Fitting a nanobody to the ribosomal silencing factor RsfS

The site on RsfS from Eubacterium posed a mixed chemical problem. Aromatic rings and methionines lay among acidic side chains and loops, and a binder covering such a surface has to bury the greasy parts without leaving polar groups stranded. Every binding effect below should be read as a prediction from modeled structures, since nothing was measured.

Target sequence: MDLISKIEMISNALEDRKGYDIKKLDVRNVSPMCDAFVIVSGSNKNQLQALCDAVEEVCSDNGIKLKEREGRAESGWILLDYSDIIVHIFSSEMREFYNLDHTWKDASIIA

Starting nanobody: QVQLQESGGGLVQPGGSLRLSCAASGTTSILGLMGWYRQAPGKERELVASITSDGRSRYAESVEGRFTISRDNVKNTLYLQMNSLKPEDTAMYYCRDYQYMSWGQGTQVTVSS

The predicted pose of the binder on its target:
């Protein structure tokens, strides 16, 4: 499955679970370790876990293996590492606190 | 390509202090969000502390009040001051960069009486 199709599959799973402020970034020009970030917000820790579970389910169903999972819903930040795609799941508070969107100013936005 | 190199680990008695450093090379830009992680044998790697490019920091509950993360954006160097060390702080400590998704090779901290 090509990169854009994976990103759209992940994005659709996040939308189905009411994830919001979804941002898709092409980071190939700024990172040798991965190709894209998908960033999403959730309203509470139960929704953060549901967003995480939805991504893991759709990726598993399509034979896309999780390399590493970092963080927890209780902390307001979950990172799912699928090697070429990194999915960042944030509470709105933690997303603003870390200001991750600004730290990748050289990345390209994927529409 | 960004490369991260940790230093400053070692053997220390309970109650002691260590200061870890992480030097970044391969870029002239200020790095964004950075963090320190640790991994003890048989355990999952855990976030210890993180710091934004403008100096805002957060800590794992287990280290809050004892550890201080800081950075020098001129030198592109990340620091972790570890005070009041406990045996449960024994782990390999890794520097993490979220802009380039880089890891360092790690530096061992051993707290033993």
């Amino acid at each position: 499955m090509d990169l854009i199709s994976k990103i759209e599959m992940i994005s659709n799973a996040l939308e189905d679970r009411k994830g919001y402020d979804i941002k898709k970034l092409d980071v190939r020009n700024v990172s040798p370790m991965c190709d894209a970030f998908v960033i999403v917000s959730g309203s509470n820790k139960n929704q953060l876990q549901a967003l995480c579970d939805a991504v893991e389910e759709v990726c598993s169903d399509n034979g896309i293996k999780l390399k590493e999972r970092e963080g927890r819903a209780e902390s307001g930040w979950i990172l799912l590492d699928y090697s070429d795609i990194i999915v960042h799941i944030f509470s709105s508070e933690m997303r603003e606190f870390y200001n991750l969107d600004h730290t990748w100013k050289d990345a390209s936005i994927i529409a | 390509q960004v490369q991260l190199q940790e230093s400053g680990g070692g053997l220390v008695q309970p109650g002691g202090s260590l200061r870890l450093s992480c030097a970044a090379s391969g870029t002239t830009s200020i790095l964004g969000l950075m963090g320190w992680y640790r991994q003890a044998p048989g355990k999952e790697r855990e976030l210890v502390a993180s710091i934004t490019s403008d100096g805002r920091s957060r800590y794992a509950e287990s280290v809050e009040g004892r550890f201080t993360i800081s950075r020098d954006n001129v030198k592109n160097t990340l620091y972790l001051q570890m005070n009041s060390l406990k045996p449960e702080d024994t782990a390999m400590y890794y520097c993490r960069d979220y802009q380039y998704m880089s890891w360092g090779q790690g530096t061992q901290v051993t707290v033993s009486s």

Numbering runs sequentially along each chain, without antibody conventions. Each candidate was built on and compared with the reference, the best design up to that point. The first reference was the starting nanobody, which had no reliably modeled position on the target.

1. Put simply, histidine in place of Arg56, tyrosine in place of Ser57 and valine in place of Tyr98 together made the binder stick less tightly in the prediction. The first two sat in CDR2 and the third in CDR3. Neither design settled into a clear pose, so contacts could not explain the difference.

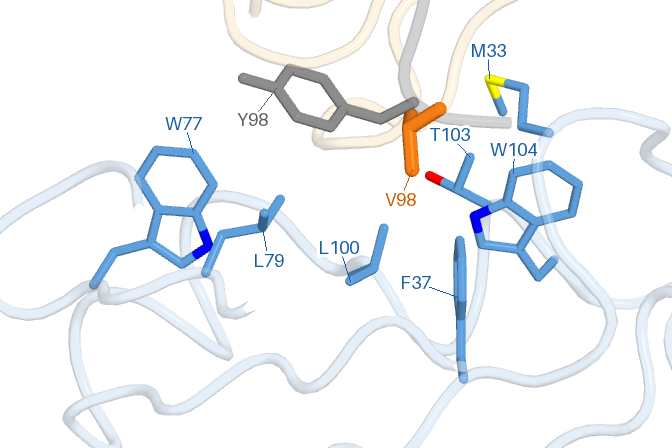
Valine in place of binder Tyr98 near target Trp77, Leu79 and Trp104, with the old side chain gray, the new one orange and target residues blue. Dashes in these pictures mark polar contacts in a single prediction; the discussion ignores those that don't recur across predictions.

2. Isoleucine in place of Ser102, in CDR3, gave a probably better binder by computation. A credible pose emerged, with the isoleucine against target Met33. A hydrocarbon side chain plausibly suited that greasy loop residue better than a small hydroxyl did. This became the reference.

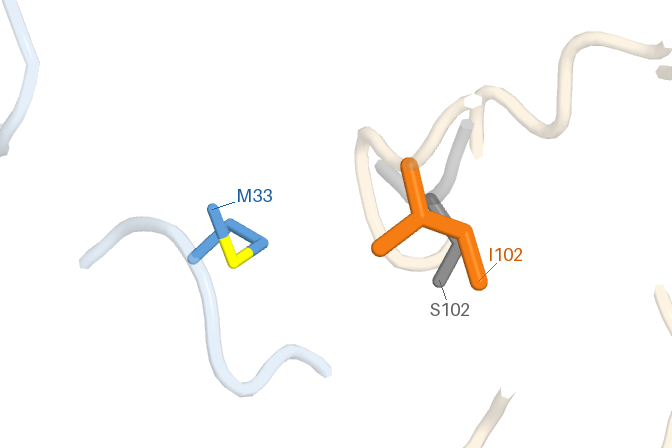
Isoleucine in place of binder Ser102, with target Met33.

3. Carrying phenylalanine in place of Arg58 (CDR2), phenylalanine in place of Tyr98 and serine in place of Ile102, the binder was predicted to attach far less firmly. In the reference, Arg58 had lain against target Met94 and Phe97, and binder Tyr98 against target Trp77 and Leu79. The pose became uncertain. Undoing the isoleucine may have contributed, but no mutation could be singled out.

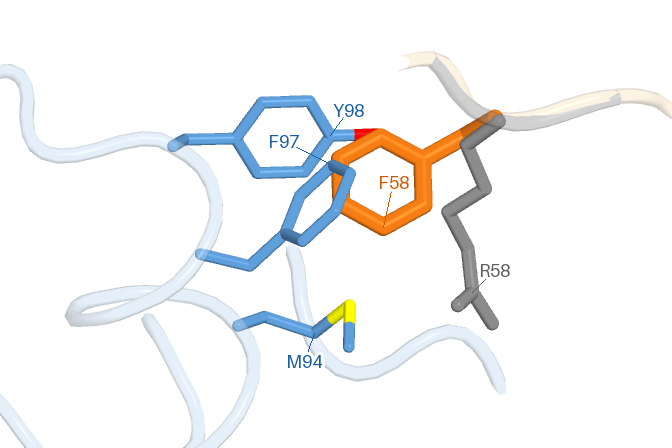
Phenylalanine in place of binder Arg58, laid onto the reference pose, with target Met94, Phe97 and Tyr98.

4. With histidine in place of Leu33, in CDR1, predicted binding went down sharply. The leucine had nestled against target Trp77, Tyr98 and Leu100, whereas the candidate had no dependable pose. A polar ring was probably a poor fit for this largely hydrophobic patch.

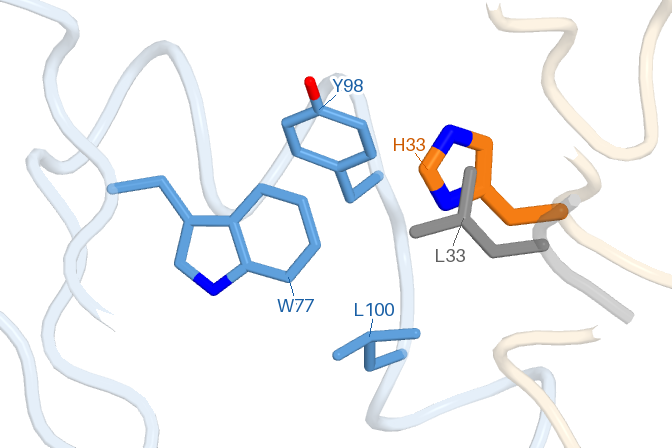
Histidine in place of binder Leu33, with target Trp77, Tyr98 and Leu100.

5. Introduced alone, phenylalanine in place of the binder's Tyr98 was an improvement for modeled binding. The ring kept target Trp77 and let go of Leu79, while its backbone gained a hydrogen bond to target Trp104. Elsewhere, binder Tyr37 formed a hydrogen bond to target Glu70, binder Ser50 met target Tyr98, and binder Met101 left target Leu79. Shedding the hydroxyl may have let the ring sit more comfortably in nonpolar surroundings. The mutation joined Ile102 in the reference.

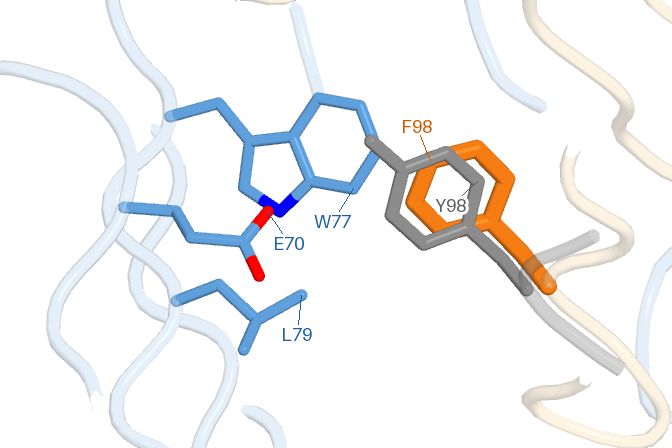
Phenylalanine in place of binder Tyr98, with target Glu70, Trp77 and Leu79.

6. Leucine in place of Gly32 (CDR1), tyrosine in place of Phe98 and valine in place of Met101 (CDR3) were expected to make the binder stick much less tightly. Gly32 had only grazed target Thr103, but Met101 had reached target Cys34, Phe37 and Ile86. No clear pose remained. The shorter valine may have fallen short of that hydrophobic cluster, although the added bulk at 32 and restored hydroxyl at 98 were also suspects.

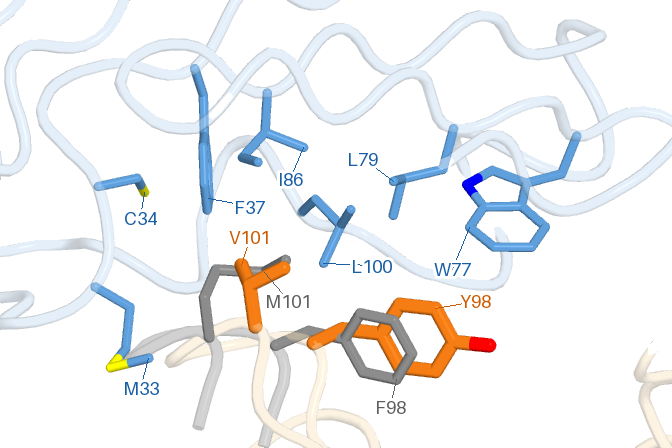
Tyrosine in place of binder Phe98 and valine in place of Met101, with target residues including Cys34, Phe37, Trp77 and Ile86.

7. Tyrosine in place of Arg58, tyrosine in place of Arg96 and valine in place of Tyr100 added up to a probably much worse binder in the model. In CDR3, Arg96 had formed a salt bridge with target Glu70, and Tyr100 had covered target Val30 and Pro32 while its backbone hydrogen-bonded to Ser31. The candidate could not be placed reliably. Tyrosine cannot supply a salt bridge, but that was only one possible cause.

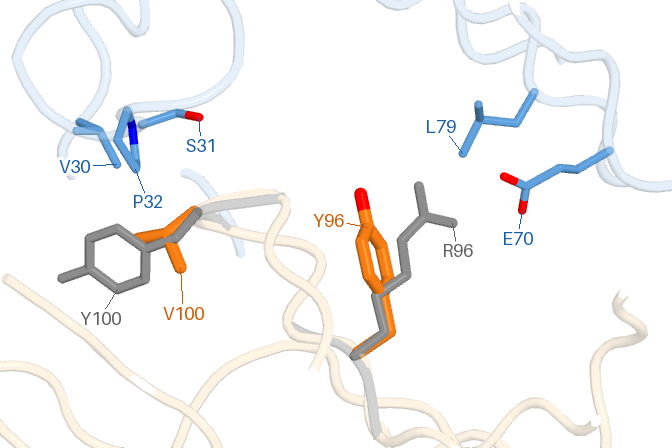
Valine in place of binder Tyr100 and tyrosine in place of Arg96, laid onto the reference pose, with target Val30, Ser31, Pro32, Glu70 and Leu79.

8. Carrying only tyrosine in place of Arg58, the binder was computed to attach less firmly. This mutation sufficed to unsettle the pose. Arginine's long, flexible chain may have followed the helical surface of target Met94 and Phe97 in a way a rigid ring could not.

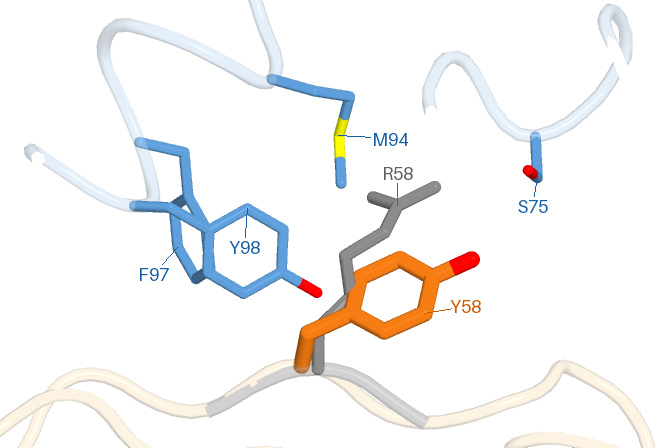
Tyrosine in place of binder Arg58, with target Ser75, Met94, Phe97 and Tyr98.

9. For leucine in place of Phe98, predicted binding fell steeply. The phenylalanine had rested on target Trp77, and without it the pose was doubtful. Hydrophobicity alone seemed insufficient, suggesting that a flat aromatic face mattered here.

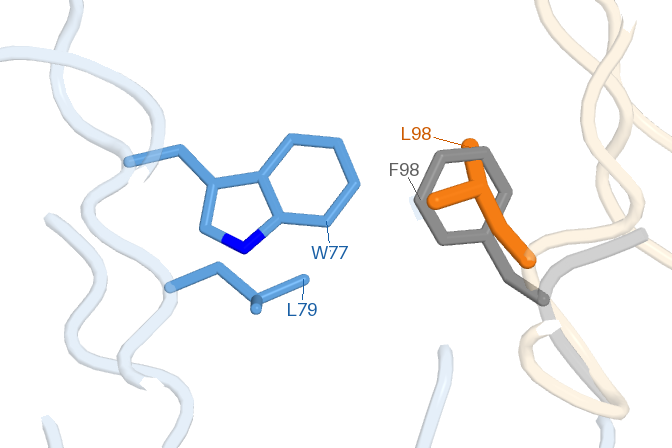
Leucine in place of binder Phe98, with target Trp77 and Leu79.

10. Introduced into CDR3, lysine in place of Tyr100 was a large improvement for predicted binding. It kept the backbone hydrogen bond to target Ser31 but gave up the packing on Val30 and Pro32. Binder Gln99 gained a hydrogen bond to target Thr103, while binder Leu33 lost target Trp77 and Phe98 lost its bond to target Trp104. These trades did not readily explain so large a gain, though a positive charge may have suited this acidic protein. Lys100 was carried forward.

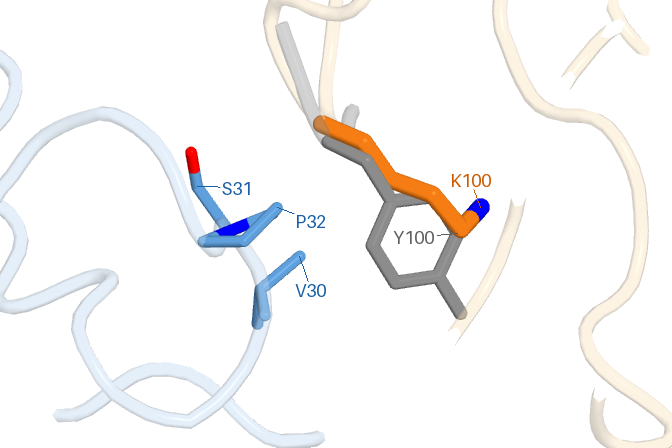
Lysine in place of binder Tyr100, with target Val30, Ser31 and Pro32.

11. Put simply, methionine in place of Thr52, in CDR2, made the modeled binder stick far less tightly. Both side chains touched target Phe97 and Tyr98. Binder Gln99 exchanged its hydrogen bond to target Thr103 for contact with Val30, and binder Ile102 regained target Met33. The longer side chain may have nudged the binder out of its best fit.

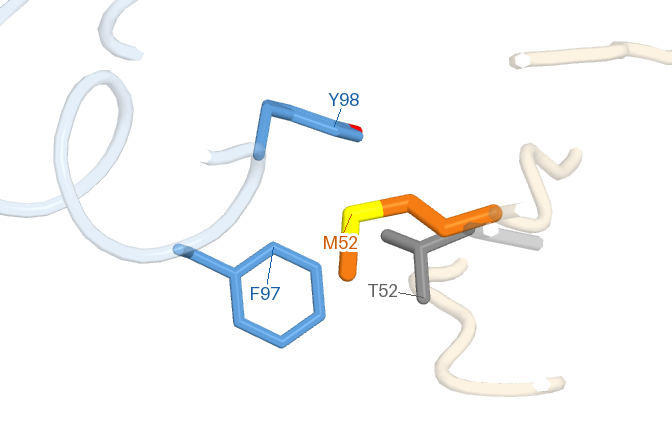
Methionine in place of binder Thr52, with target Phe97 and Tyr98.

12. Serine in place of Arg58 was probably a much worse binder, going by the prediction. Serine still touched target Phe97 but no longer Met94, presumably for lack of reach. Binder Leu33 recovered target Trp77, while Gln99 lost its bond to target Thr103.

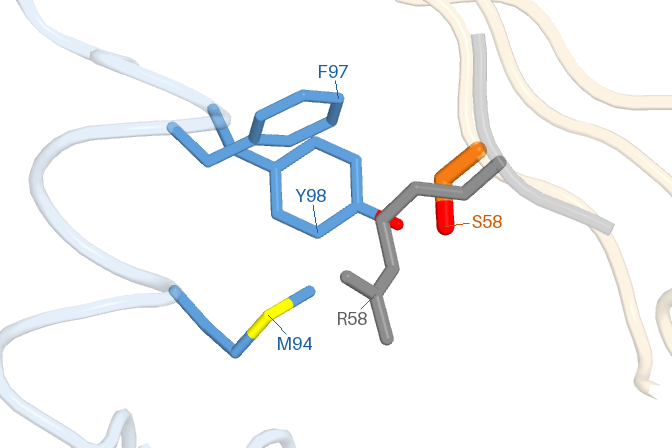
Serine in place of binder Arg58, with target Met94, Phe97 and Tyr98.

13. Carrying asparagine in place of Thr52, the binder was expected to attach less firmly. Asparagine stayed against target Phe97 and hydrogen-bonded to its backbone, but lost target Tyr98, and binder Arg56 lost its own bond to that backbone. Binder Leu33 and Ile102 picked up target Leu100 and Met33, respectively. The new hydrogen bond thus seemed merely to replace an old one, at the cost of aromatic contact.

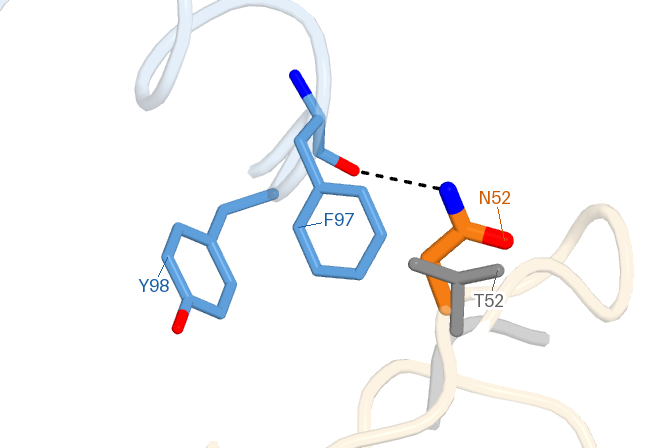
Asparagine in place of binder Thr52, with target Phe97 and Tyr98.

14. With proline in place of Leu33, valine in place of Thr52 and histidine in place of Gln99, computed binding went up. Position 33 moved from target Tyr98 to Leu100, and valine held both target Phe97 and Tyr98. Histidine leaned on target Thr103, where glutamine had made a hydrogen bond while touching Trp104. Binder Phe98 gained target Tyr98 and Ile102 regained target Met33, while the hydrogen bonds from binder Tyr37 and Arg56 disappeared. Valine, a nonpolar match for threonine's shape, plausibly suited the aromatic pair, but credit could not be divided. All three entered the reference.

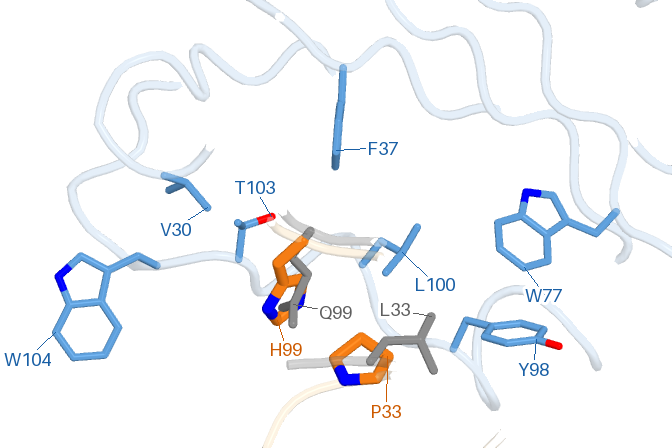
Histidine in place of binder Gln99 and proline in place of Leu33, with target residues including Tyr98, Leu100, Thr103 and Trp104.

15. Introduced into CDR2, methionine in place of Ser50 was a major setback for predicted binding. Serine had both touched and hydrogen-bonded to target Tyr98, and methionine kept only the touch. Binder Phe98 also lost that tyrosine, although the hydrogen bonds from binder Tyr37 and Arg56 returned. A small hydroxyl probably served this spot better than greasy bulk.

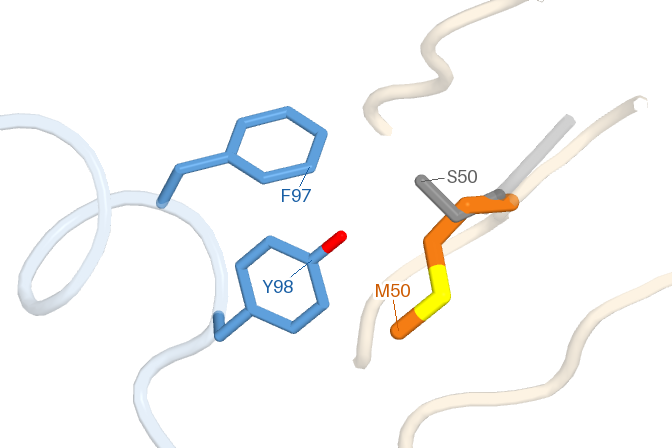
Methionine in place of binder Ser50, with target Phe97 and Tyr98.

16. Leucine in place of Ser50, threonine in place of Arg96 and tyrosine in place of Lys100 made the binder stick much less tightly in the model. They removed the side chains that, in the reference, bonded to target Tyr98, Glu70 and the backbone of Val30, respectively. No trustworthy pose was found, and any of these losses could have mattered.

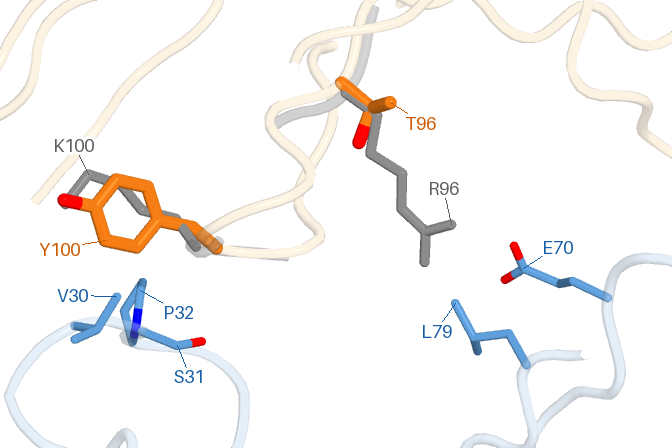
Tyrosine in place of binder Lys100 and threonine in place of Arg96, laid onto the reference pose, with target Val30, Ser31, Pro32, Glu70 and Leu79.

17. Glycine in place of Lys100 gave what was predicted to be a far worse binder. The backbone hydrogen bond to target Ser31 survived, but the bond to the Val30 backbone vanished, and binder Ile102 slipped off target Met33. Lysine's side chain evidently contributed, and glycine may also have loosened the loop.

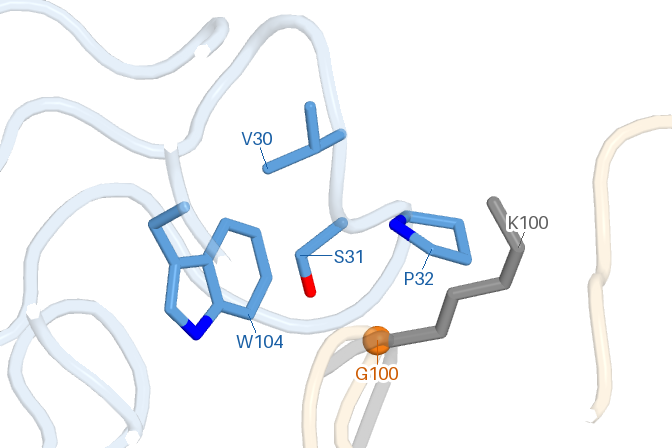
Glycine in place of binder Lys100, with target Val30, Ser31, Pro32 and Trp104.

18. Carrying alanine in place of Pro33, glycine in place of Ser57 and proline in place of Phe98, the binder was predicted to attach much less firmly, and its pose became unclear. Pro33 had met target Leu100, Ser57 had only brushed target Phe97, and Phe98 had lain against target Trp77 and Tyr98. Losing the ring was a likely cause, given candidate 9, but was not isolated here.

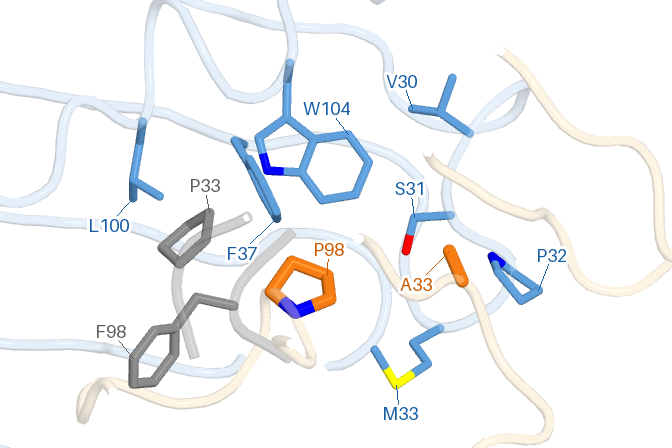
Proline in place of binder Phe98 and alanine in place of Pro33, with target residues including Met33, Phe37, Leu100 and Trp104.

The best design was candidate 14, which carried Pro33, Val52, Phe98, His99, Lys100 and Ile102. It had a confidently modeled interface and was predicted to bind far better than the starting nanobody.

Final sequence: QVQLQESGGGLVQPGGSLRLSCAASGTTSILGPMGWYRQAPGKERELVASIVSDGRSRYAESVEGRFTISRDNVKNTLYLQMNSLKPEDTAMYYCRDFHKMIWGQGTQVTVSS

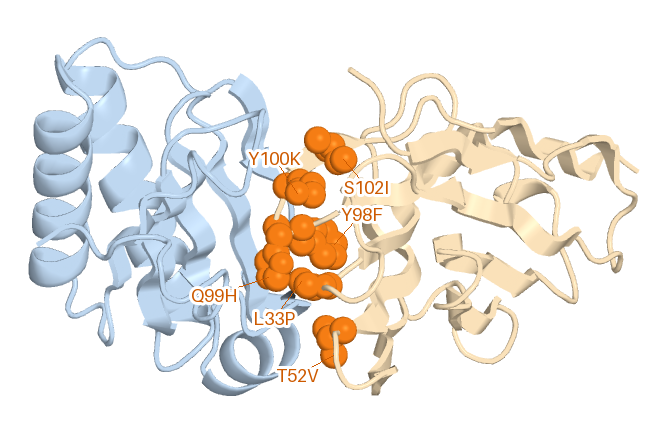
The final complex, with the target pale blue, the binder pale orange and side chains that differ from the start as orange spheres.

The predictions favored a binder whose CDR3 combined hydrophobic packing with positive side chains. They preferred phenylalanine at 98 against target Trp77 and Tyr98, lysine at 100 beside the backbone of target Val30 and Ser31, and isoleucine at 102 on target Pro32 and Met33. Binder Arg96 paired with target Glu70 and Met101 packed against target Phe37 and Ile86, though neither was tested alone.

Along the target's helix, the models favored a small hydroxyl at binder position 50 for target Tyr98, a compact branched side chain at 52 for target Phe97 and Tyr98, and a long arginine at 58 across target Met94 and Phe97, with Arg56 also on Phe97. Binder Pro33 and His99, on target Leu100 and Thr103, were supported only as a group with Val52. The predictions argued against histidine at 33, bulk at 50, methionine or asparagine at 52, a ring or a short side chain at 58, leucine or tyrosine at 98, and tyrosine or glycine at 100.